# Nanobody variants against a bacterial ABM domain-containing protein

Target sequence: MIKIVAKNMLKEGHKEKFIKLAEELIEKSRQEAGCISYGLFEDINDDSILTFIEEWEDKKAIEKHNNTEHFKRIIPLLAELRVDKESNLYKEI

Starting nanobody (VHH) sequence: QVQLQESGGGLVQPGGSLRLSCAASGYTFGVYGDNWVRQAPGEGREWVSGISADGENIYYADSVKGRFTIARDNVKNTLYLLMDSLKSDDTAVYYCARMEFDEETFSDEVYWGQGTQVTVSS

Co-folded model of the target and the binder:
Amino acid sequence: MIKIVAKNMLKEGHKEKFIKLAEELIEKSRQEAGCISYGLFEDINDDSILTFIEEWEDKKAIEKHNNTEHFKRIIPLLAELRVDKESNLYKEI
Amino acid sequence: QVQLQESGGGLVQPGGSLRLSCAASGYTFGVYGDNWVRQAPGEGREWVSGISADGENIYYADSVKGRFTIARDNVKNTLYLLMDSLKSDDTAVYYCARMEFDEETFSDEVYWGQGTQVTVSS
Repeated sequence: MIKIVAKNMLKEGHKEKFIKLAEELIEKSRQEAGCISYGLFEDINDDSILTFIEEWEDKKAIEKHNNTEHFKRIIPLLAELRVDKESNLYKEI
Repeated sequence: QVQLQESGGGLVQPGGSLRLSCAASGYTFGVYGDNWVRQAPGEGREWVSGISADGENIYYADSVKGRFTIARDNVKNTLYLLMDSLKSDDTAVYYCARMEFDEETFSDEVYWGQGTQVTVSS
């Protein structure tokens, strides 16, 4: 199991558009083989920081995810709405 | 870091054709795929087409299916968009976007070109 924590620091005034695009990404990603969980979370101290928290069976599941229609279409549109991104991958110990 | 430069835009009449190119240069890690995204005056960006790094997975927006063709040349490190049967609503700045995996940060990166103008008018 691999956990992804993908923090997005949003441009001012773009939160609602980011959430709307993310809803489709979440729905379709949850239907993928090898997706254990997929969700979007707001930092409780800074509402301009929206974080995807994801769990995947292995790196092959992540590679397949990155090649899906919904990933290729939606990710560039989300990228335009953020000023910065920080992503980390984790294994459970 | 990869740098992307679009070319091939211009003024064309309805029903006409154009071929856009996106030349990639600089350091790259692992390319997942490339996209064309367009932005009409006064509007947000609209995804047009995407292609996987190996060329086996190709996707189009419904508005361009049957008229546009995306292709990659991995030897030249160039992305193409062949646009046929152009209409006035295809008028936009067209951007290429490259999606890469950065092994040092274990994250996706999206790189954008500067855009090329396509204008379809009679």

The target is a bacterial ABM domain-containing protein, and the sequence shown may be a single domain of it. The site is mostly helical. It mixes nonpolar target residues (F71, I75, P76, L77, A79) with charged ones (E69, K72, R73, E80), and a neighbouring strand adds K85, S87 and L89.

The starting nanobody meets the helical surface with framework residues R45, W47 and W112 and with all three CDR loops, while CDR3 also reaches the strand. Numbering is sequential along each chain and follows no antibody scheme. All structures and binding effects here come from computational prediction, not from laboratory tests. Each round is compared with the working design, the best variant up to that point.

## Round 1: F106V and D108N

The call for F106V with D108N, both in CDR3, is that predicted binding is down. In the starting design, F106 rests against target L89, and D108 holds target K85 through a salt bridge and a backbone hydrogen bond. The variant has no reliable modelled pose, so its contacts cannot be compared. Lost bulk, lost charge or both may be responsible, and the start remains the working design.

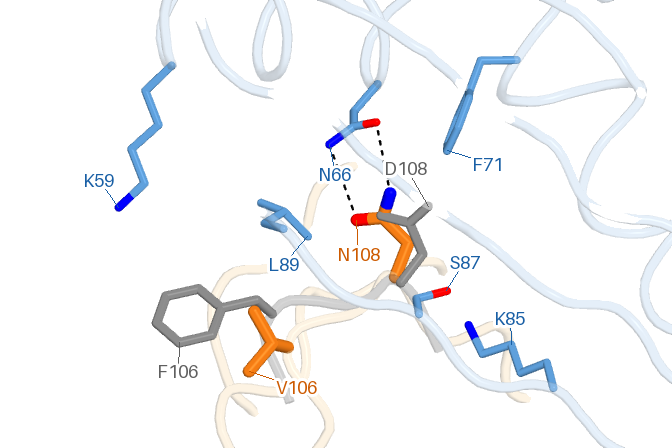
F106V and D108N near target K59, N66, K85 and L89, with old side chains gray, new ones orange and target residues blue. In every panel, a dashed line is a polar contact in that particular model; the text counts only contacts that most of the models share.

## Round 2: G33F and N57E

As a result of G33F in CDR1 and N57E in CDR2, a great deal of predicted affinity is gained. G33 only grazes target K72, and N57 has no lasting contact. After the swaps, F33 lies against that lysine and E57 forms a salt bridge with it. Lysine offers a hydrocarbon stem and a charged tip, so a ring and an acid plausibly complement it, though this round cannot divide the credit.

Elsewhere, binder Y32 lets go of target N66 and K72, while binder F106 picks up target E63 and binder W112 picks up target E80. Both swaps are carried forward.

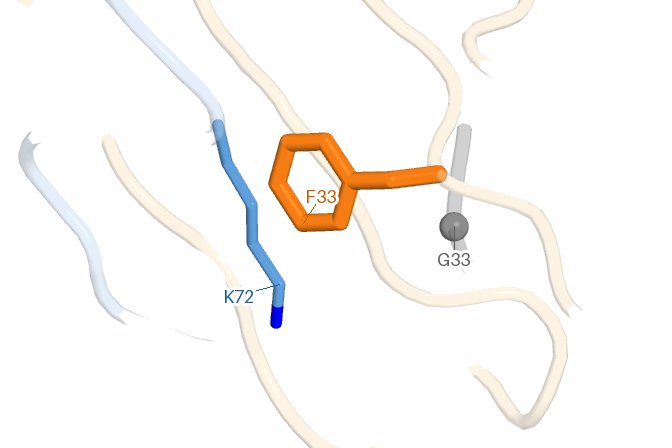
G33F beside target K72.

## Round 3: D108F and V110F

For the variant with D108F and V110F in CDR3, predicted affinity falls sharply relative to the working design. D108 normally pairs with target K85, and V110 sits against target P76 and A79. With two phenylalanines, the nanobody cannot be placed with confidence. The missing charge or crowding by the rings could explain this, and neither swap is kept.

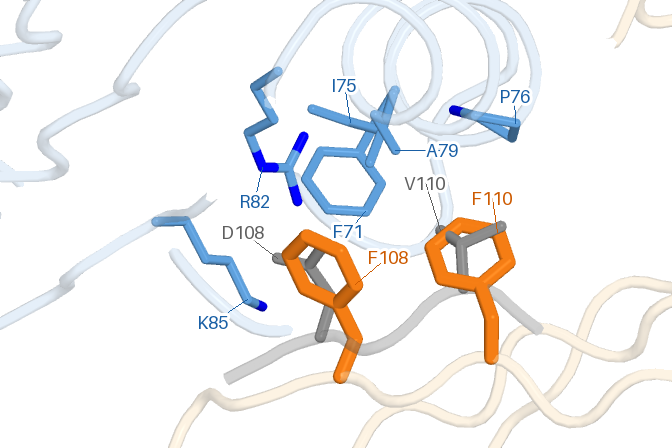
D108F and V110F among target F71, P76, A79, R82 and K85.

## Round 4: S107D

On evaluation, S107D in CDR3 helps predicted binding. The serine has no consistent partner, the aspartate just brushes target S87, and binder M99 loses its contact with target P76. These contacts do little to explain the gain, although an extra acid may be favorable in the neighbourhood of target K85. D107 joins the working design.

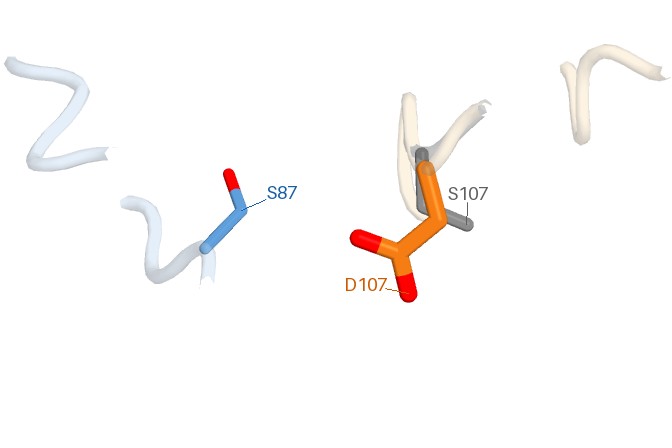
S107D beside target S87.

## Round 5: F106Y

Variant F106Y gives a predicted affinity loss. In the working design, this CDR3 phenylalanine lies against target K59, I62, E63 and L89, spanning helix and strand. Tyrosine keeps the others but loses E63. Its added hydroxyl may fit poorly among nonpolar side chains and the stems of charged ones, and F106 stays.

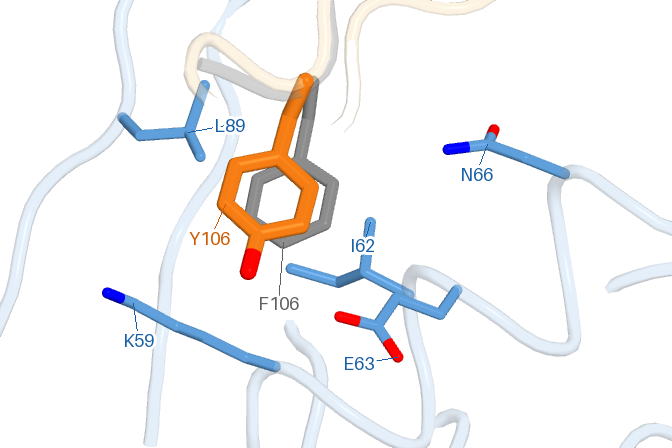
F106Y with target K59, I62, E63, N66 and L89.

## Round 6: F106V

The call for F106V alone is that predicted binding is far down. Valine still touches target I62 and L89 but gives up target K59 and E63, which suggests it is too short to cover the patch. Binder E104 gains a backbone hydrogen bond to target K59 without making up the difference. The swap is dropped.

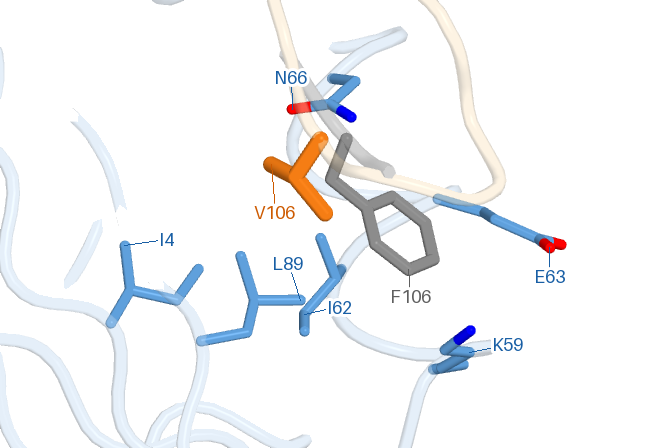
F106V with target I4, K59, I62, E63, N66 and L89.

## Round 7: F33D

As a result of F33D in CDR1, predicted affinity is lost. Aspartate stays against target K72 and adds a salt bridge to it, and binder M99 regains target P76. Because binder E57 already pairs with that lysine, a second acid may be worth less than the broad face of a ring. F33 is retained.

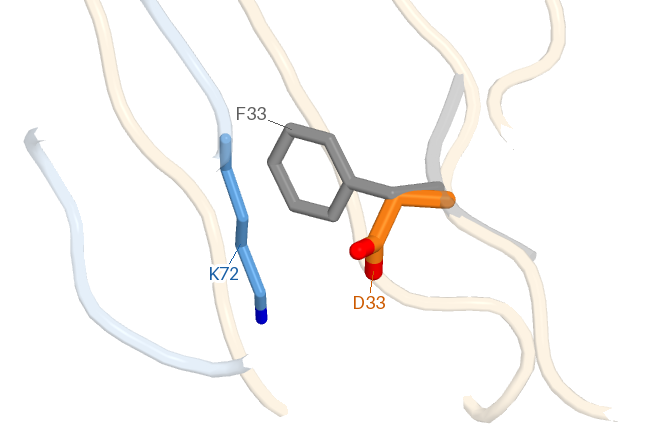
F33D beside target K72.

## Round 8: E57Y

For the E57Y variant, predicted affinity falls steeply. The salt bridge from this CDR2 position to target K72 disappears, and tyrosine finds no stable contact in its place. As a lone swap, this is good evidence that the glutamate matters in its own right, probably through that charge pair. The working design keeps E57.

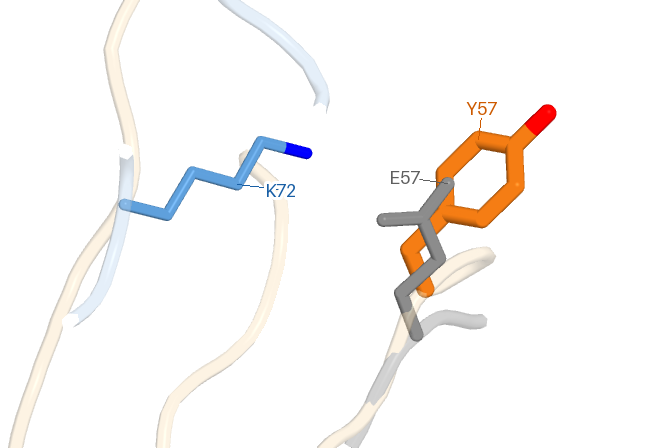
E57Y with target K72.

## Round 9: D108R and V110T

Evaluated together, D108R and V110T in CDR3 hurt predicted binding badly. Arginine keeps the aspartate's contact with target F71 and its backbone hydrogen bond to target K85, and it also reaches target I75, but the salt bridge is gone. Threonine holds target P76 and loses A79.

Binder E109 now pairs with target K85, and binder M99 returns to target P76, without rescuing the variant. Either the charge reversal or a hydroxyl on a nonpolar patch could be costly. Both swaps are discarded.

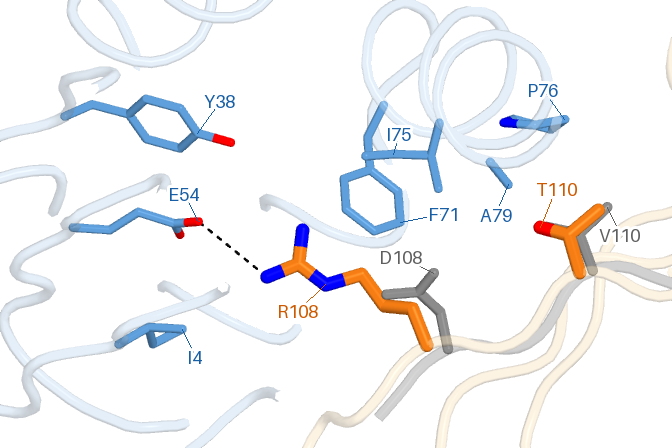
D108R and V110T with target residues including F71, I75, P76 and A79.

## Round 10: N35D and D107Y

The variant with N35D in CDR1 and D107Y in CDR3 comes out near parity in predicted affinity. Position 35 skims target K72 and P76 with either side chain, and Y107 loses the aspartate's faint contact with target S87. Both positions may be fairly tolerant, or the swaps may offset each other. The working design is unchanged.

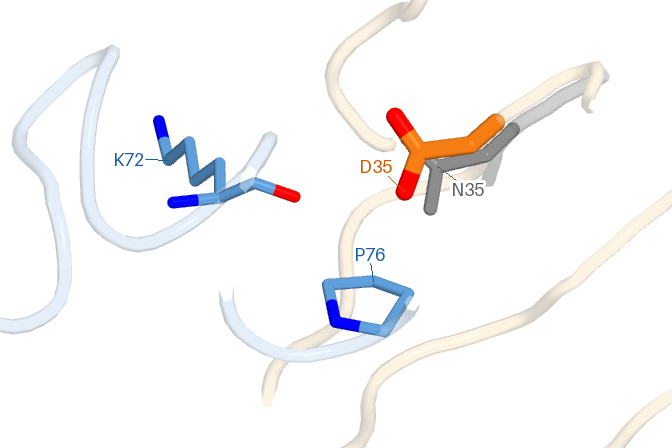
N35D near target K72 and P76.

## Round 11: F101H

The call for F101H in CDR3 is that predicted binding is down by a wide margin. Both rings lie against target N66, and binder M99 regains target P76, so the contacts do not explain the drop. One possibility is that histidine is too polar for this spot. It is not adopted.

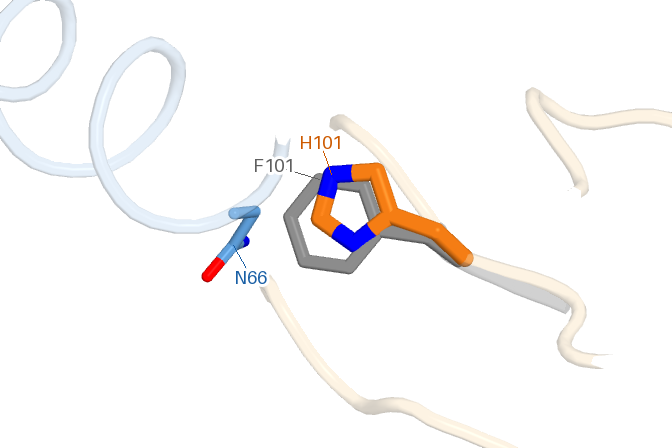
F101H beside target N66.

## Round 12: F33T

As a result of F33T, much predicted affinity is lost. Threonine still meets target K72 from CDR1, and binder M99 again touches target P76. A small side chain probably covers less of the lysine than a ring does, and threonine lacks the charge that may have softened the loss with aspartate. F33 stays.

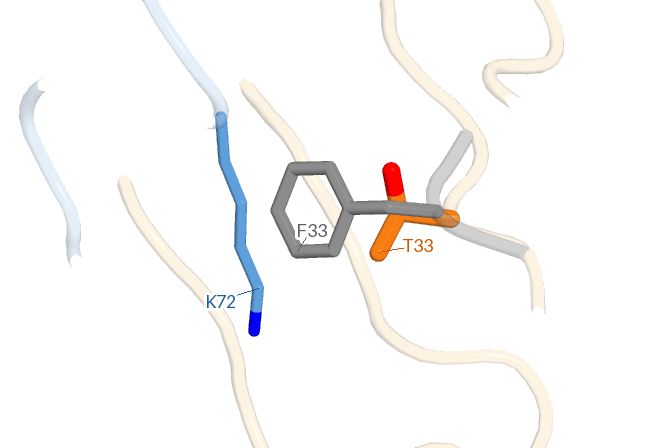
F33T beside target K72.

## Round 13: F106N

For the F106N variant, predicted affinity falls a long way. Asparagine keeps target L89 and makes a hydrogen bond to target N66, but it leaves target K59, I62 and E63. The new bond, even with binder M99 back on target P76, seems a poor trade for broad nonpolar packing. The swap is set aside.

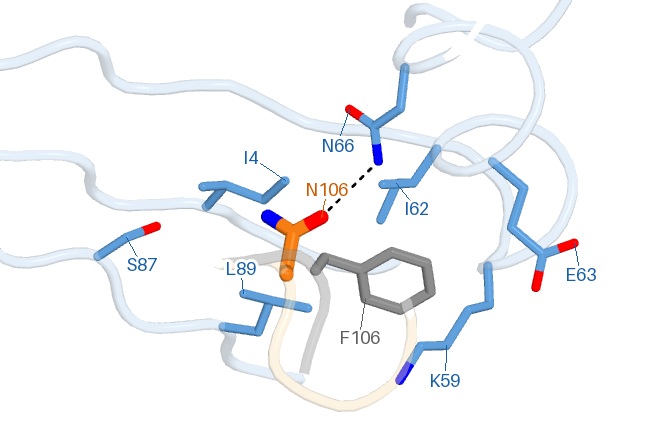
F106N with target residues including K59, I62, E63, N66 and L89.

## Round 14: F106D

On evaluation, F106D greatly hurts predicted binding. Aspartate touches target I4 and L89 and hydrogen bonds to target S87, abandoning the helical residues K59, I62 and E63. Binder D107 gains a salt bridge to target K85, and binder M99 meets target P76. Again, a short polar side chain appears unable to replace the ring, and F106 remains.

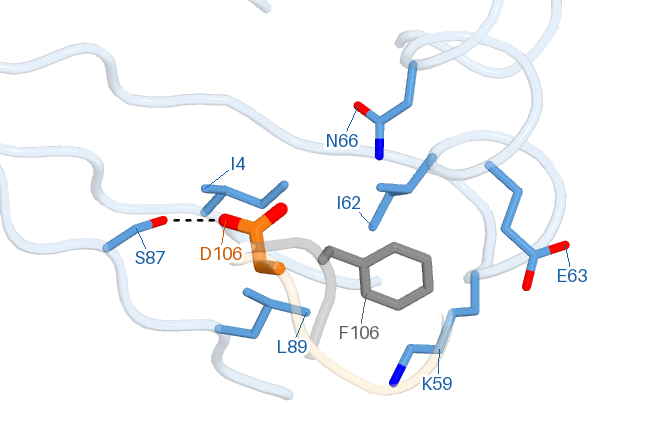
F106D with target residues including I4, K59, I62, E63, S87 and L89.

## Round 15: F33L and E57W

The variant with F33L and E57W gives a large predicted affinity loss. Leucine still rests on target K72, but tryptophan only grazes it and cannot form the salt bridge. Binder M99 trades target K72 for P76, and binder D107 pairs with target K85. Round 8 suggests that losing E57 could suffice for the drop, so the effect of leucine is unresolved. Neither swap is kept.

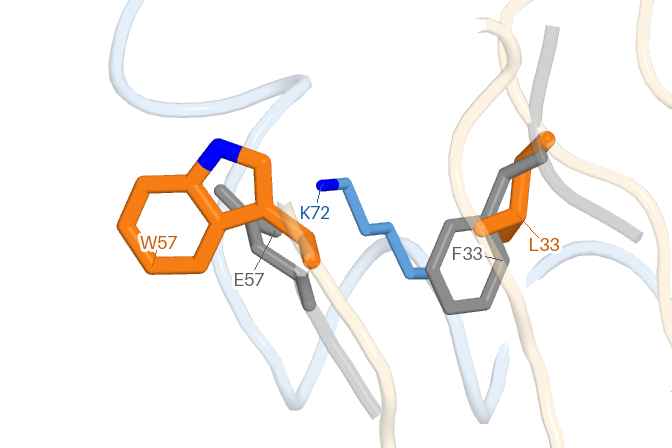
F33L and E57W around target K72.

## Round 16: F106M

The call for F106M is that predicted binding is roughly flat. Methionine reaches target K59, I62, E63 and L89 just as phenylalanine does, and binder D107 gains a salt bridge to target K85. This suggests the position needs nonpolar reach more than aromaticity. With no clear gain, the working design keeps F106.

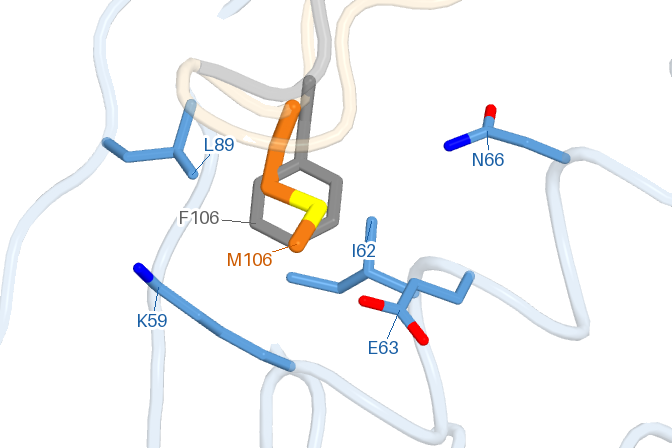
F106M with target K59, I62, E63, N66 and L89.

## Round 17: F101I

As a result of F101I in CDR3, predicted affinity is gained. Isoleucine preserves the contact with target N66 and adds one with target F71, while binder D107 forms a salt bridge to target K85. That bridge also appears in variants that do not improve, so a better nonpolar fit against F71 is the likelier explanation. I101 is carried forward.

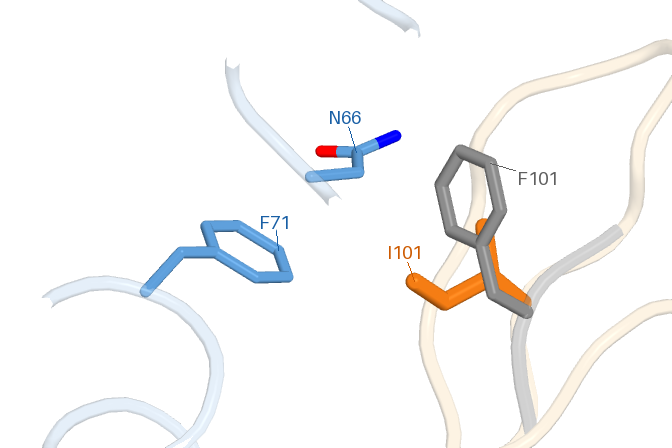
F101I beside target N66 and F71.

## Round 18: V110G

For the V110G variant, predicted affinity falls heavily. Without a side chain, this CDR3 position no longer holds target P76 and A79, and the return of binder M99 to P76 does not compensate. Glycine probably leaves a gap and may also loosen the loop. V110 is retained.

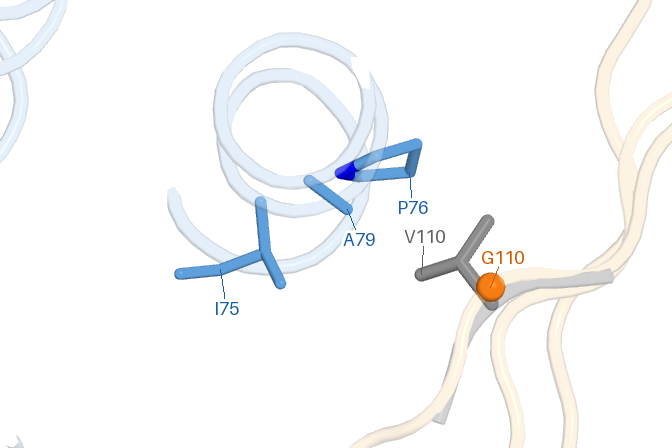
V110G near target I75, P76 and A79.

## Round 19: E57R and E104D

Evaluated together, E57R in CDR2 and E104D in CDR3 hurt predicted binding. Arginine puts a positive charge close to target K72, where glutamate made a salt bridge. Position 104 goes from no settled contact to a slight one with target K59. The charge reversal is the more plausible cause, although it is not tested alone. Neither swap is adopted.

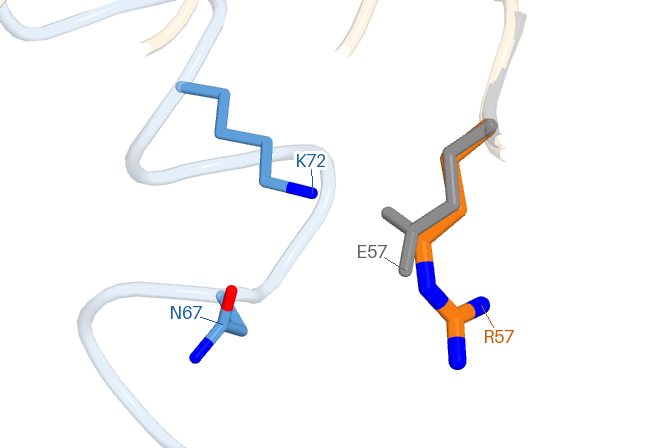
E57R near target N67 and K72.

## The resulting design: G33F, N57E, F101I and S107D

The best design overall is the one from round 17, and its predicted binding is far better than that of the start.

Final sequence: QVQLQESGGGLVQPGGSLRLSCAASGYTFGVYFDNWVRQAPGEGREWVSGISADGEEIYYADSVKGRFTIARDNVKNTLYLLMDSLKSDDTAVYYCARMEIDEETFDDEVYWGQGTQVTVSS

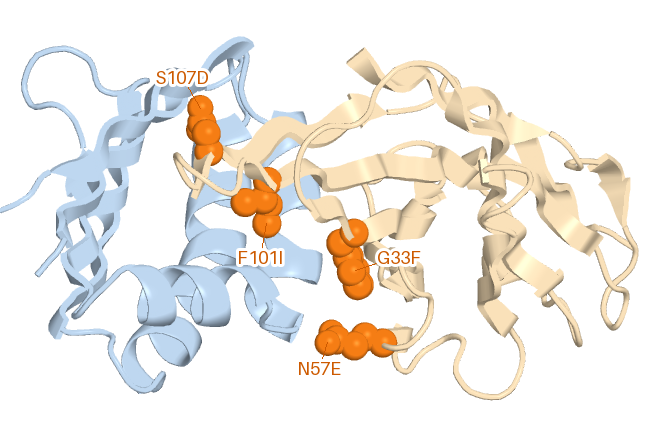
The whole final complex, with the target pale blue, the binder pale orange and side chains that differ from the start as orange spheres.

## What this target wants from a binder

Around target K72, the predictions favor phenylalanine at binder position 33 for packing and glutamate at 57 for a salt bridge. Small polar residues at 33 fare worse, as does every variant that replaces E57.

In CDR3, they favor nonpolar side chains sized to each patch. Position 106 takes phenylalanine or methionine to span target K59, I62, E63 and L89. Short residues there are strongly disfavored, and tyrosine less so. Position 101 does best with isoleucine against target N66 and F71, and poorly with histidine. Position 110 benefits from valine on target P76 and A79, with glycine to be avoided.

Acids are favored near target K85, which pairs with binder D107 and D108 in the final model, where D108 also bridges to target R82. The evidence here is less direct, since D108 is only ever changed alongside another residue, and D107 is replaced without clear cost in one double swap.

Binder V37, R45, W47, Y59 and W112 complete the interface along target E69, R73, P76, L77 and E80, but none is varied. Across the positions that are, the predictions favor keeping broad nonpolar contact over trading it for an extra hydrogen bond or salt bridge.